# Reshaping a minibinder against Excinuclease ABC subunit A

The surface this binder covers on its bacterial target, Excinuclease ABC subunit A, is made mostly of helices and loops. An arginine-rich helical stretch lies beside a patch of leucine, isoleucine and proline, with an aspartate close by. The 89-residue minibinder meets it with two helices, a strand and a loop.

Target sequence: MILSYADKETERLSRGERVRRFLPFERVALRKLRQLELAASINDLRIPPGNRLEILQGDRFGQHSIRINDRFRICFRWTSAGPQDVEIVDYH

Starting binder: SKTFRIKVDKDFFGEGDPNSTEYDNFLVTISDDGKSVSAESLTPGVPEDNVESLRQFIKIILRRGISLEIFSSLQDENGDVDLDKLRRQ

The two are predicted to dock like this:
Amino acid sequence: MILSYADKETERLSRGERVRRFLPFERVALRKLRQLELAASINDLRIPPGNRLEILQGDRFGQHSIRINDRFRICFRWTSAGPQDVEIVDYH
Amino acid sequence: SKTFRIKVDKDFFGEGDPNSTEYDNFLVTISDDGKSVSAESLTPGVPEDNVESLRQFIKIILRRGISLEIFSSLQDENGDVDLDKLRRQ
């Protein structure tokens, strides 16, 4: 269960709203958000391996990411109650 | 055990084309206690790593408490289970 979102566009997408800048990949983003919703532990997010689960550093220390495409990732903080501060981020 | 025909968007396993309408079809067998899962591809040319990824994803869903009855409820008109229809609740 996703506990919180770090931006309103990601939250809008998760509720089923169309978000213009996410349209080119919205189906993949929704699938990955679903995977976040279903995960019981951080290791569940290694499946499928195309998620490329990473531990983030620097300004995002304490966060993880999973891949949407070559440019976009979903960043989040993992807690025992679920992911927090979920956000689709441009990783250009 | 119960066996389901599952359709999965080709995009599920990788970099994907979000505009693709292509699916791979799989036969997935789940034991009555939900602890054993097997999977095989019905679509030619599907990499074994993709079959394994699907098998593991089904195990994650089952560990989350999603029952076999929910899988049956996701079947479309052709009897195919569409995993994208799993509810976010």
């Amino acid at each position: 269960m996703i506990l919180s979102y770090a931006d309103k566009e990601t939250e809008r997408l998760s509720r089923g709203e169309r978000v213009r800048r996410f349209l080119p990949f919205e189906r993949v983003a929704l699938r990955k958000l679903r995977q976040l919703e279903l995960a019981a532990s951080i290791n569940d997010l290694r499946i499928p391996p195309g998620n490329r689960l990473e531990i983030l550093q620097g300004d995002r220390f304490g966060q993880h990411s999973i891949r949407i495409n070559d440019r976009f990732r979903i960043c989040f903080r993992w807690t025992s109650a679920g992911p927090q501060d979920v956000e689709i981020v441009d990783y250009h | 055990s119960k066996t389901f025909r599952i359709k999965v968007d080709k995009d599920f396993f990788g970099e994907g084309d979000p505009n693709s309408t292509e699916y791979d079809n799989f036969l997935v067998t789940i034991s009555d206690d939900g602890k054993s899962v097997s999977a095989e591809s019905l679509t030619p040319g599907v990499p074994e790593d993709n079959v394994e990824s699907l098998r593991q994803f089904i195990k994650i869903i089952l560990r989350r408490g999603i029952s076999l009855e929910i899988f049956s409820s996701l079947q479309d008109e052709n009897g195919d289970v569409d995993l994208d229809k799993l509810r976010r609740q």

The structures here are computed rather than measured, so read every effect on binding as a prediction.

At the start, the binder's Asp9, Asp11 and Asp84 form salt bridges with target Arg31, and its Phe12 rests against target Arg31 and Pro48. The binder's first helix sets Gln56 and Ile60 against target Ile47, while its third helix reaches target Arg34. Each trial alters the best design so far and is compared with it.

1. What does L86K do in the binder's third helix? Predicted binding is essentially unchanged. Leu86 had a backbone hydrogen bond with target Arg34, whereas lysine only grazes target Arg18 and Glu26. Binder Leu83 picks up a backbone hydrogen bond to Arg34, which may compensate. Leu86 stays.

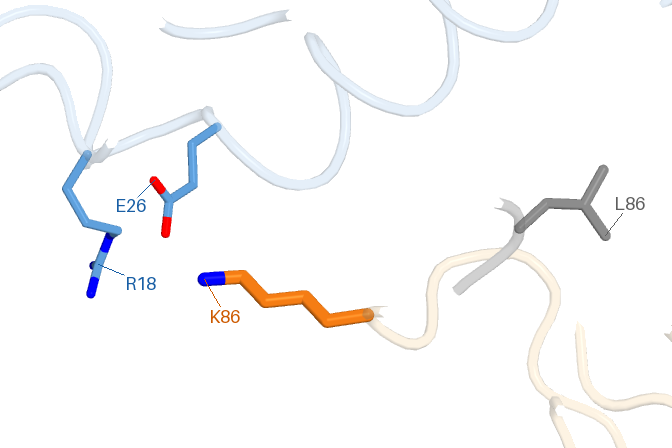
L86K near target Arg18 and Glu26, with the old binder overlaid on the new pose, the old side chain in gray, the new one in orange and target residues in blue. The close-ups each come from a single predicted structure, whose polar contacts are dashed; the description keeps to bonds found in a majority of the models.

2. How does S20M+S53E, in the loop and first helix, fare? It brings a large predicted loss and is dropped. Binder Ser20 had a backbone hydrogen bond with target Arg27, and Ser53 lightly touched target Ile47, Pro48 and Pro49. The variant cannot be placed reliably, so its contacts are unknown. A charge beside that nonpolar patch could be costly, but this trial cannot separate the two substitutions.

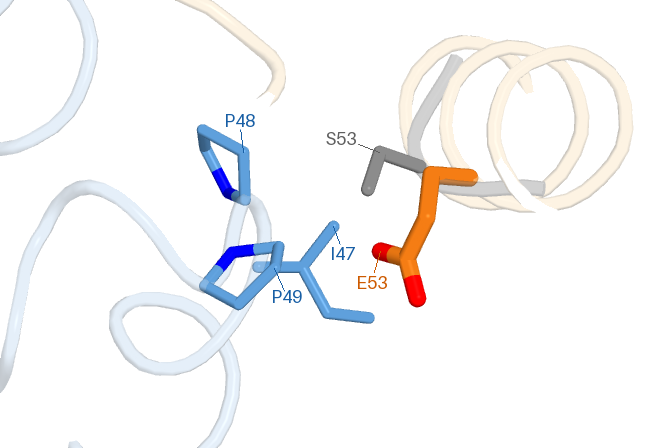
S53E with target Ile47, Pro48 and Pro49.

3. What happens with E15W in the loop? Predicted affinity decreases. Binder Glu15 lay against target Arg67, though also near the like charge of target Asp70. Tryptophan finds no lasting contact, so losing the arginine partner probably outweighs any relief from repulsion. Glu15 remains.

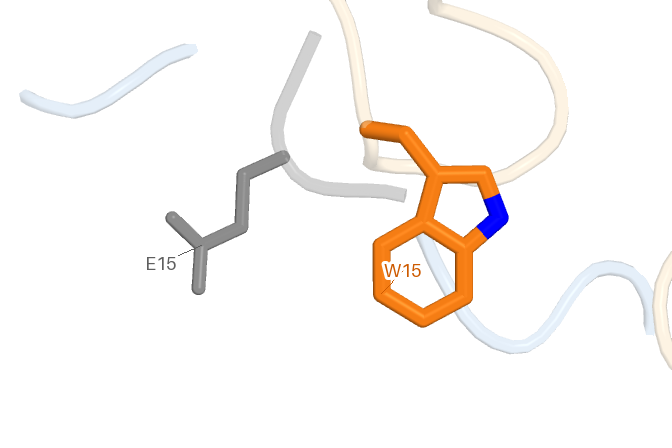
E15W, with the old binder overlaid on the new pose and no target residue close enough to show.

4. How does D9L affect the first strand's part in binding? It is predicted to strengthen binding. Binder Asp9 formed salt bridges with target Arg27 and Arg31, while leucine leans against Arg27. Arginine has a hydrocarbon stem beneath its charged tip, and covering it may be worth more than salt bridges that compete with water. D9L is carried forward.

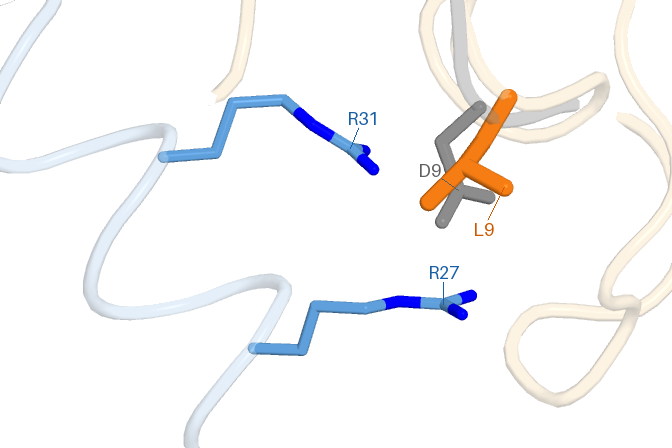
D9L beside target Arg27 and Arg31.

5. What comes of F12M in the loop? Predicted binding is reduced. Methionine touches target Arg31, as phenylalanine did, but its neighbors shift: binder Phe13 meets target Pro48, and binder Ile60 trades target Ile47 for Leu38. These contacts do not clearly explain the loss. Phe12 is retained.

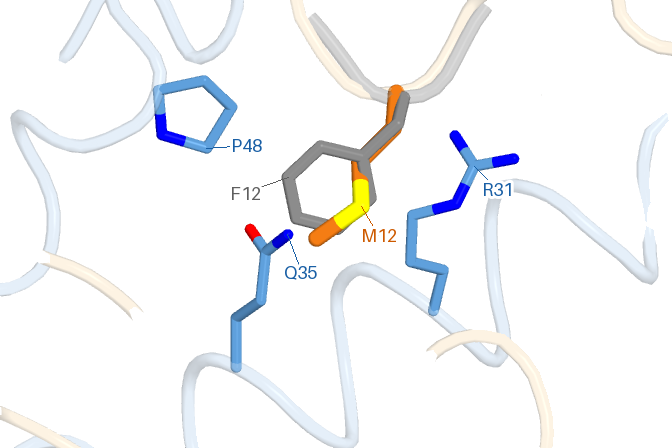
F12M among target Arg31, Gln35 and Pro48.

6. What does Q56V change in the first helix? It is predicted to weaken binding sharply. Both glutamine and valine contact target Ile47, so no lost partner accounts for this. Valine is shorter and branches next to the backbone, which may spoil the fit or destabilize the helix. The binder keeps Gln56.

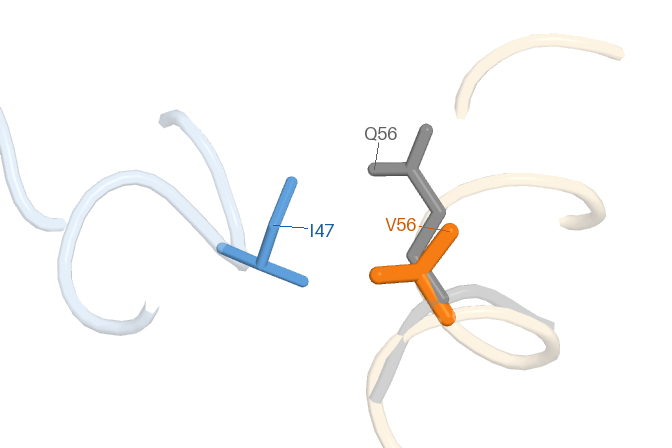
Q56V against target Ile47.

7. How does the third helix take R87L? The result is a predicted gain. Binder Arg87 sat near the like charge of target Arg34, whereas leucine settles against target Arg31. Less repulsion and added nonpolar contact seem to outweigh the loss of binder Ser20's backbone hydrogen bond to target Arg27 and binder Asp84's salt bridge to Arg31. R87L joins the best design so far.

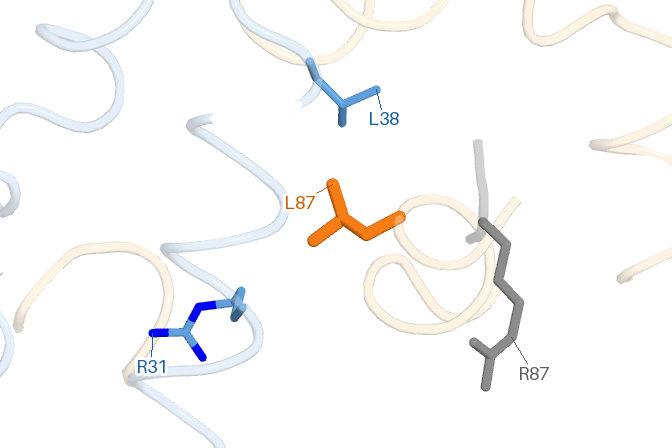
R87L with target Arg31 and Leu38, the old binder overlaid on the new pose.

8. What follows from F57M in the first helix? Predicted affinity increases. Methionine keeps phenylalanine's contact with target Gln35 and also reaches target Ile47, perhaps because a flexible chain fits where a rigid ring cannot. Binder Ser20 also regains its backbone hydrogen bond to target Arg27. F57M is kept.

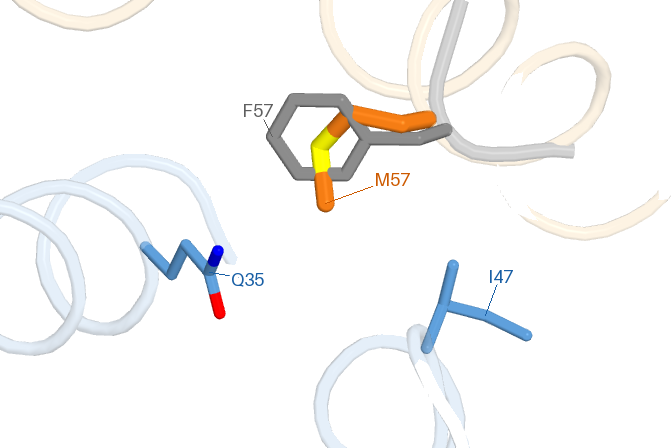
F57M with target Gln35 and Ile47.

9. Does R63H, further along that helix, make a difference? Predicted binding is about the same. The salt bridge to target Asp44 disappears, and histidine merely brushes target Ala40. Either the bridge contributes little, or a new contact between binder Leu87 and target Leu38 offsets it. Arg63 stays.

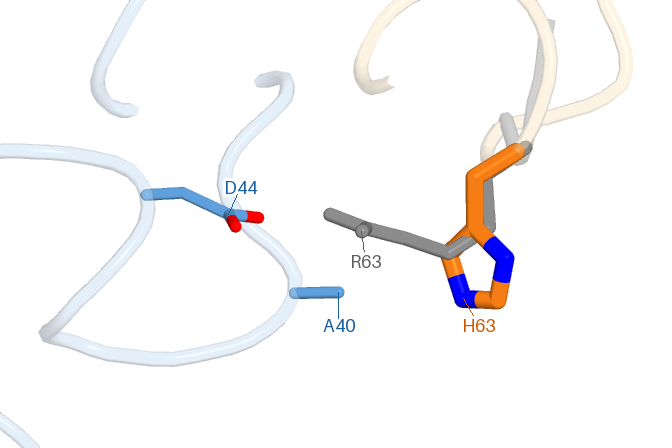
R63H near target Ala40 and Asp44.

10. What about I60H in the same helix? This substitution is predicted to diminish binding. Histidine lies against target Asp44 and Ile47, just as isoleucine did. Its flat, more polar ring probably suits this partly nonpolar surface less well, and the binder keeps Ile60.

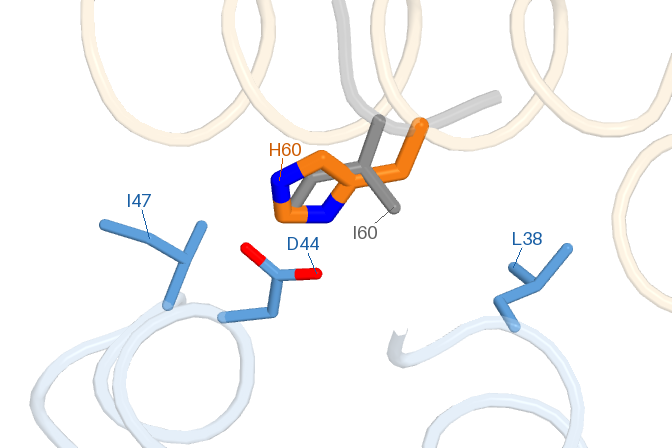
I60H with target Leu38, Asp44 and Ile47.

11. How does Q56T compare with the glutamine it replaces? Predicted affinity decreases. Threonine still touches target Ile47, but it shares valine's short, branched shape. With both a polar and a nonpolar version of that shape losing ground, glutamine's reach or its greater ease in a helix is the likelier explanation. Gln56 remains.

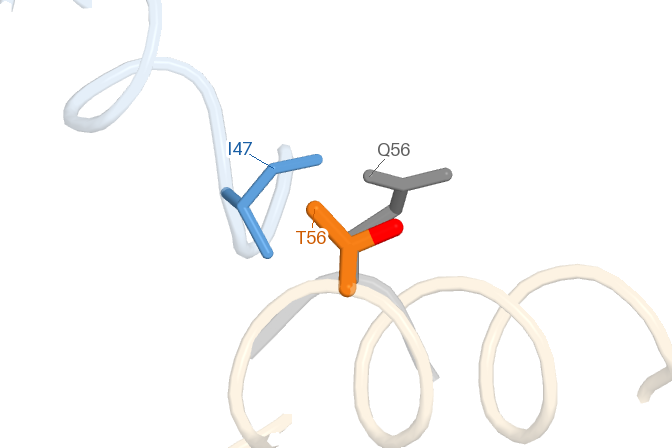
Q56T beside target Ile47.

12. What is the effect of I60R, facing target Asp44? Predicted binding is greatly reduced. Arginine forms a salt bridge with Asp44 and hydrogen bonds to its backbone, but gives up target Ile47. Binder Asp11 and Ser20 also lose their links to target Arg27, and binder Ser53 leaves target Pro48. Together with the histidine result, this suggests that the site needs a compact nonpolar side chain, and Ile60 stays.

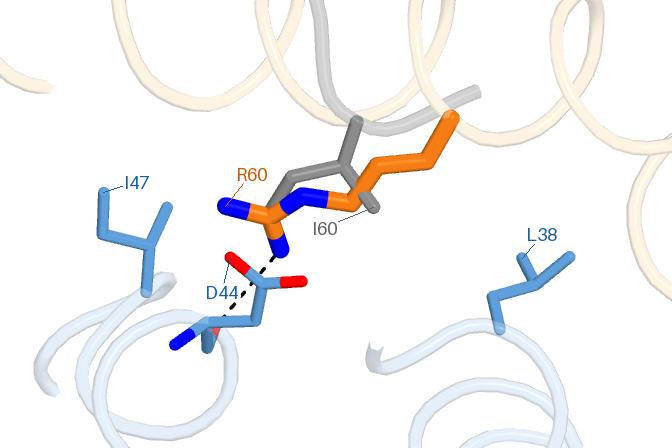
I60R among target Leu38, Asp44 and Ile47.

13. Does D11N in the loop shift the balance? It leaves predicted affinity roughly level. The salt bridges to target Arg27 and Arg31 go, as does binder Pro18's backbone hydrogen bond to Arg27. Asparagine keeps the backbone hydrogen bond to Arg31 and also hydrogen bonds through its side chain, which may be enough to replace the charge. Asp11 is retained.

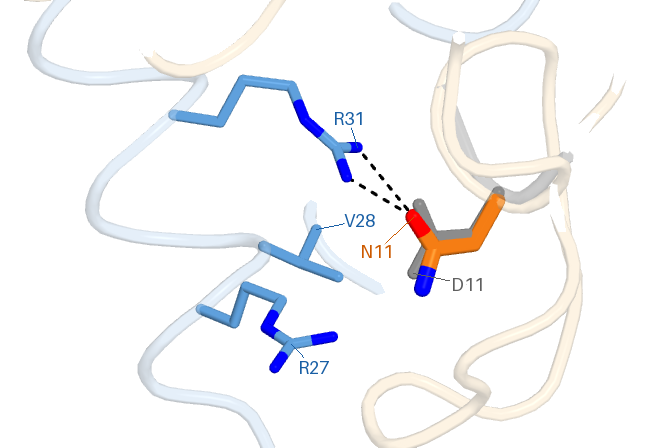
D11N with target Arg27, Val28 and Arg31.

14. What does the charge reversal E40R do in the third strand? There is no clear predicted gain or loss. Neither side chain stays in contact with the target, which probably explains the indifference. The binder keeps Glu40.

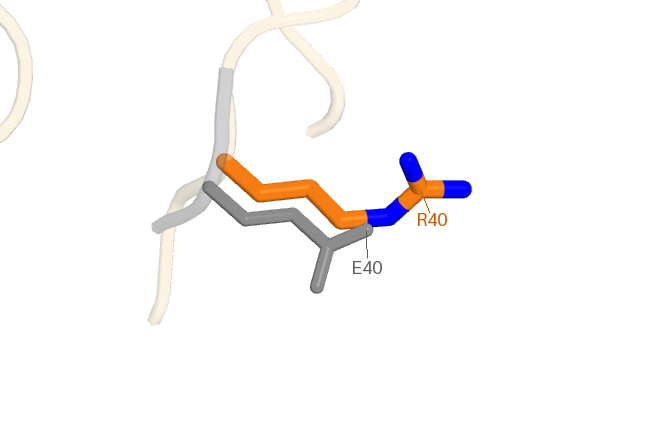
E40R, with no target residue near enough to draw.

15. How does the loop respond to S20L? Predicted binding is effectively unchanged. Leucine only skims target Arg27, and serine's backbone hydrogen bond to it is lost, so that bond appears dispensable. This casts suspicion on S53E in trial 2, although both the replacement and the surrounding design differ here. Ser20 stays.

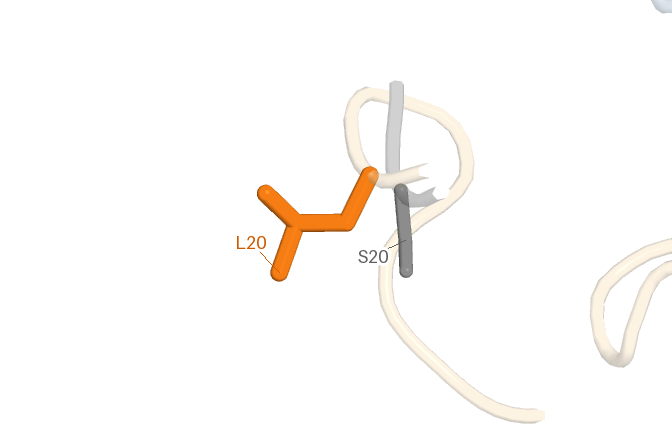
S20L, with no target residue close enough to appear.

16. Does the added hydroxyl of F12Y matter? Predicted affinity holds about steady. Tyrosine rests on target Arg31 and Pro48 as phenylalanine does, suggesting that the shared ring does the work. Nearby, binder Asp11 gains contact with target Val28 and loses its backbone hydrogen bond to Arg31. The substitution is not carried forward.

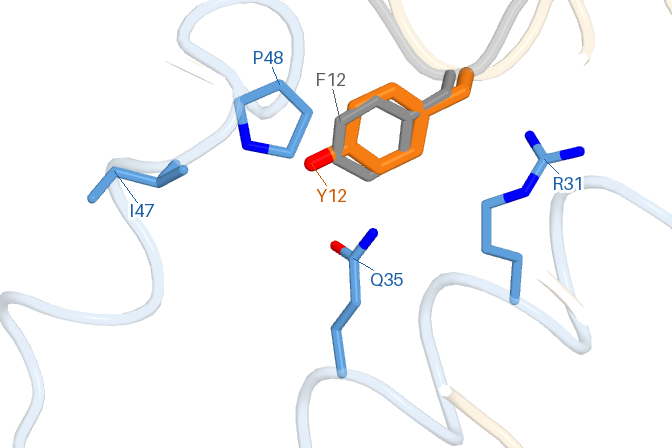
F12Y with target Arg31, Gln35, Ile47 and Pro48.

17. What does F12V+R88A do across the loop and third helix? The pair is predicted to boost binding and is kept. Valine holds on to target Arg31 but not Pro48, while alanine, like the arginine before it, hardly meets target Arg34. Binder Ile60 gains contact with target Leu38 and binder Leu87 with target Gln35, though binder Asp11 loses its backbone hydrogen bond to Arg31. Smaller side chains may let the binder settle differently, or less positive charge may help near the target's arginines, but neither substitution can be credited alone.

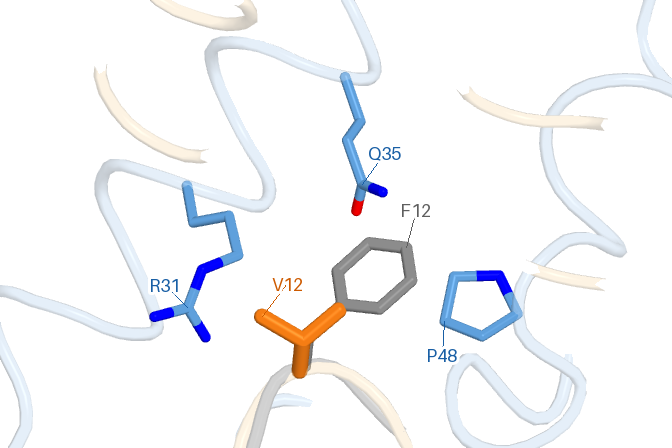
F12V with target Arg31, Gln35 and Pro48.

The best design overall carries D9L+F12V+F57M+R87L+R88A. Its predicted binding is greatly improved over the start, and its interface is modeled with confidence.

Final binder: SKTFRIKVLKDVFGEGDPNSTEYDNFLVTISDDGKSVSAESLTPGVPEDNVESLRQMIKIILRRGISLEIFSSLQDENGDVDLDKLLAQ

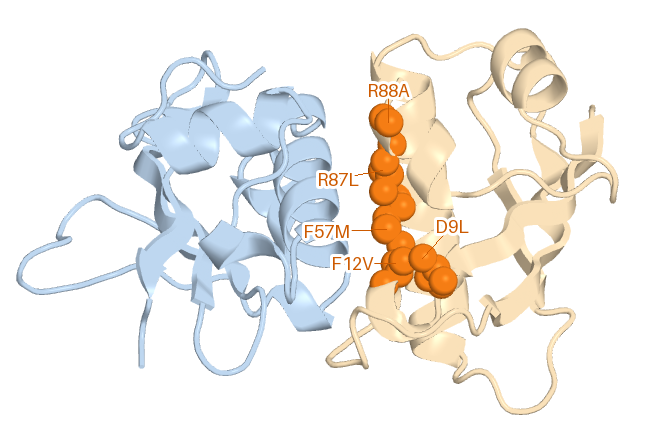
The final complex, with the target in pale blue, the binder in pale orange and the side chains that differ from the start as orange spheres.

So what does this target want from a binder? Around target Arg27 and Arg31, the predictions favor nonpolar side chains that lie against the arginines, as binder Leu9, Val12 and Leu87 do. Binder Asp11 and Asp84 add salt bridges there, although asparagine serves about as well at position 11. Position 12 is selective: tyrosine matches phenylalanine, methionine falls short, and valine is favored together with Ala88, the only setting in which it is tried. Binder Glu15 is preferred to tryptophan opposite target Arg67.

Around target Leu38, Asp44 and Ile47, the binder's first helix carries the interface. The predictions favor a long glutamine at 56 and a compact, nonpolar isoleucine at 60. They also favor a flexible methionine at 57, though it is not among the final model's steady contacts. Binder positions 20, 40, 63 and 86 tolerate the single substitutions tried. The predictions argue against short, branched side chains at 56, polar or charged ones at 60, the S20M+S53E pair, and a positive charge at 87 beside target Arg34.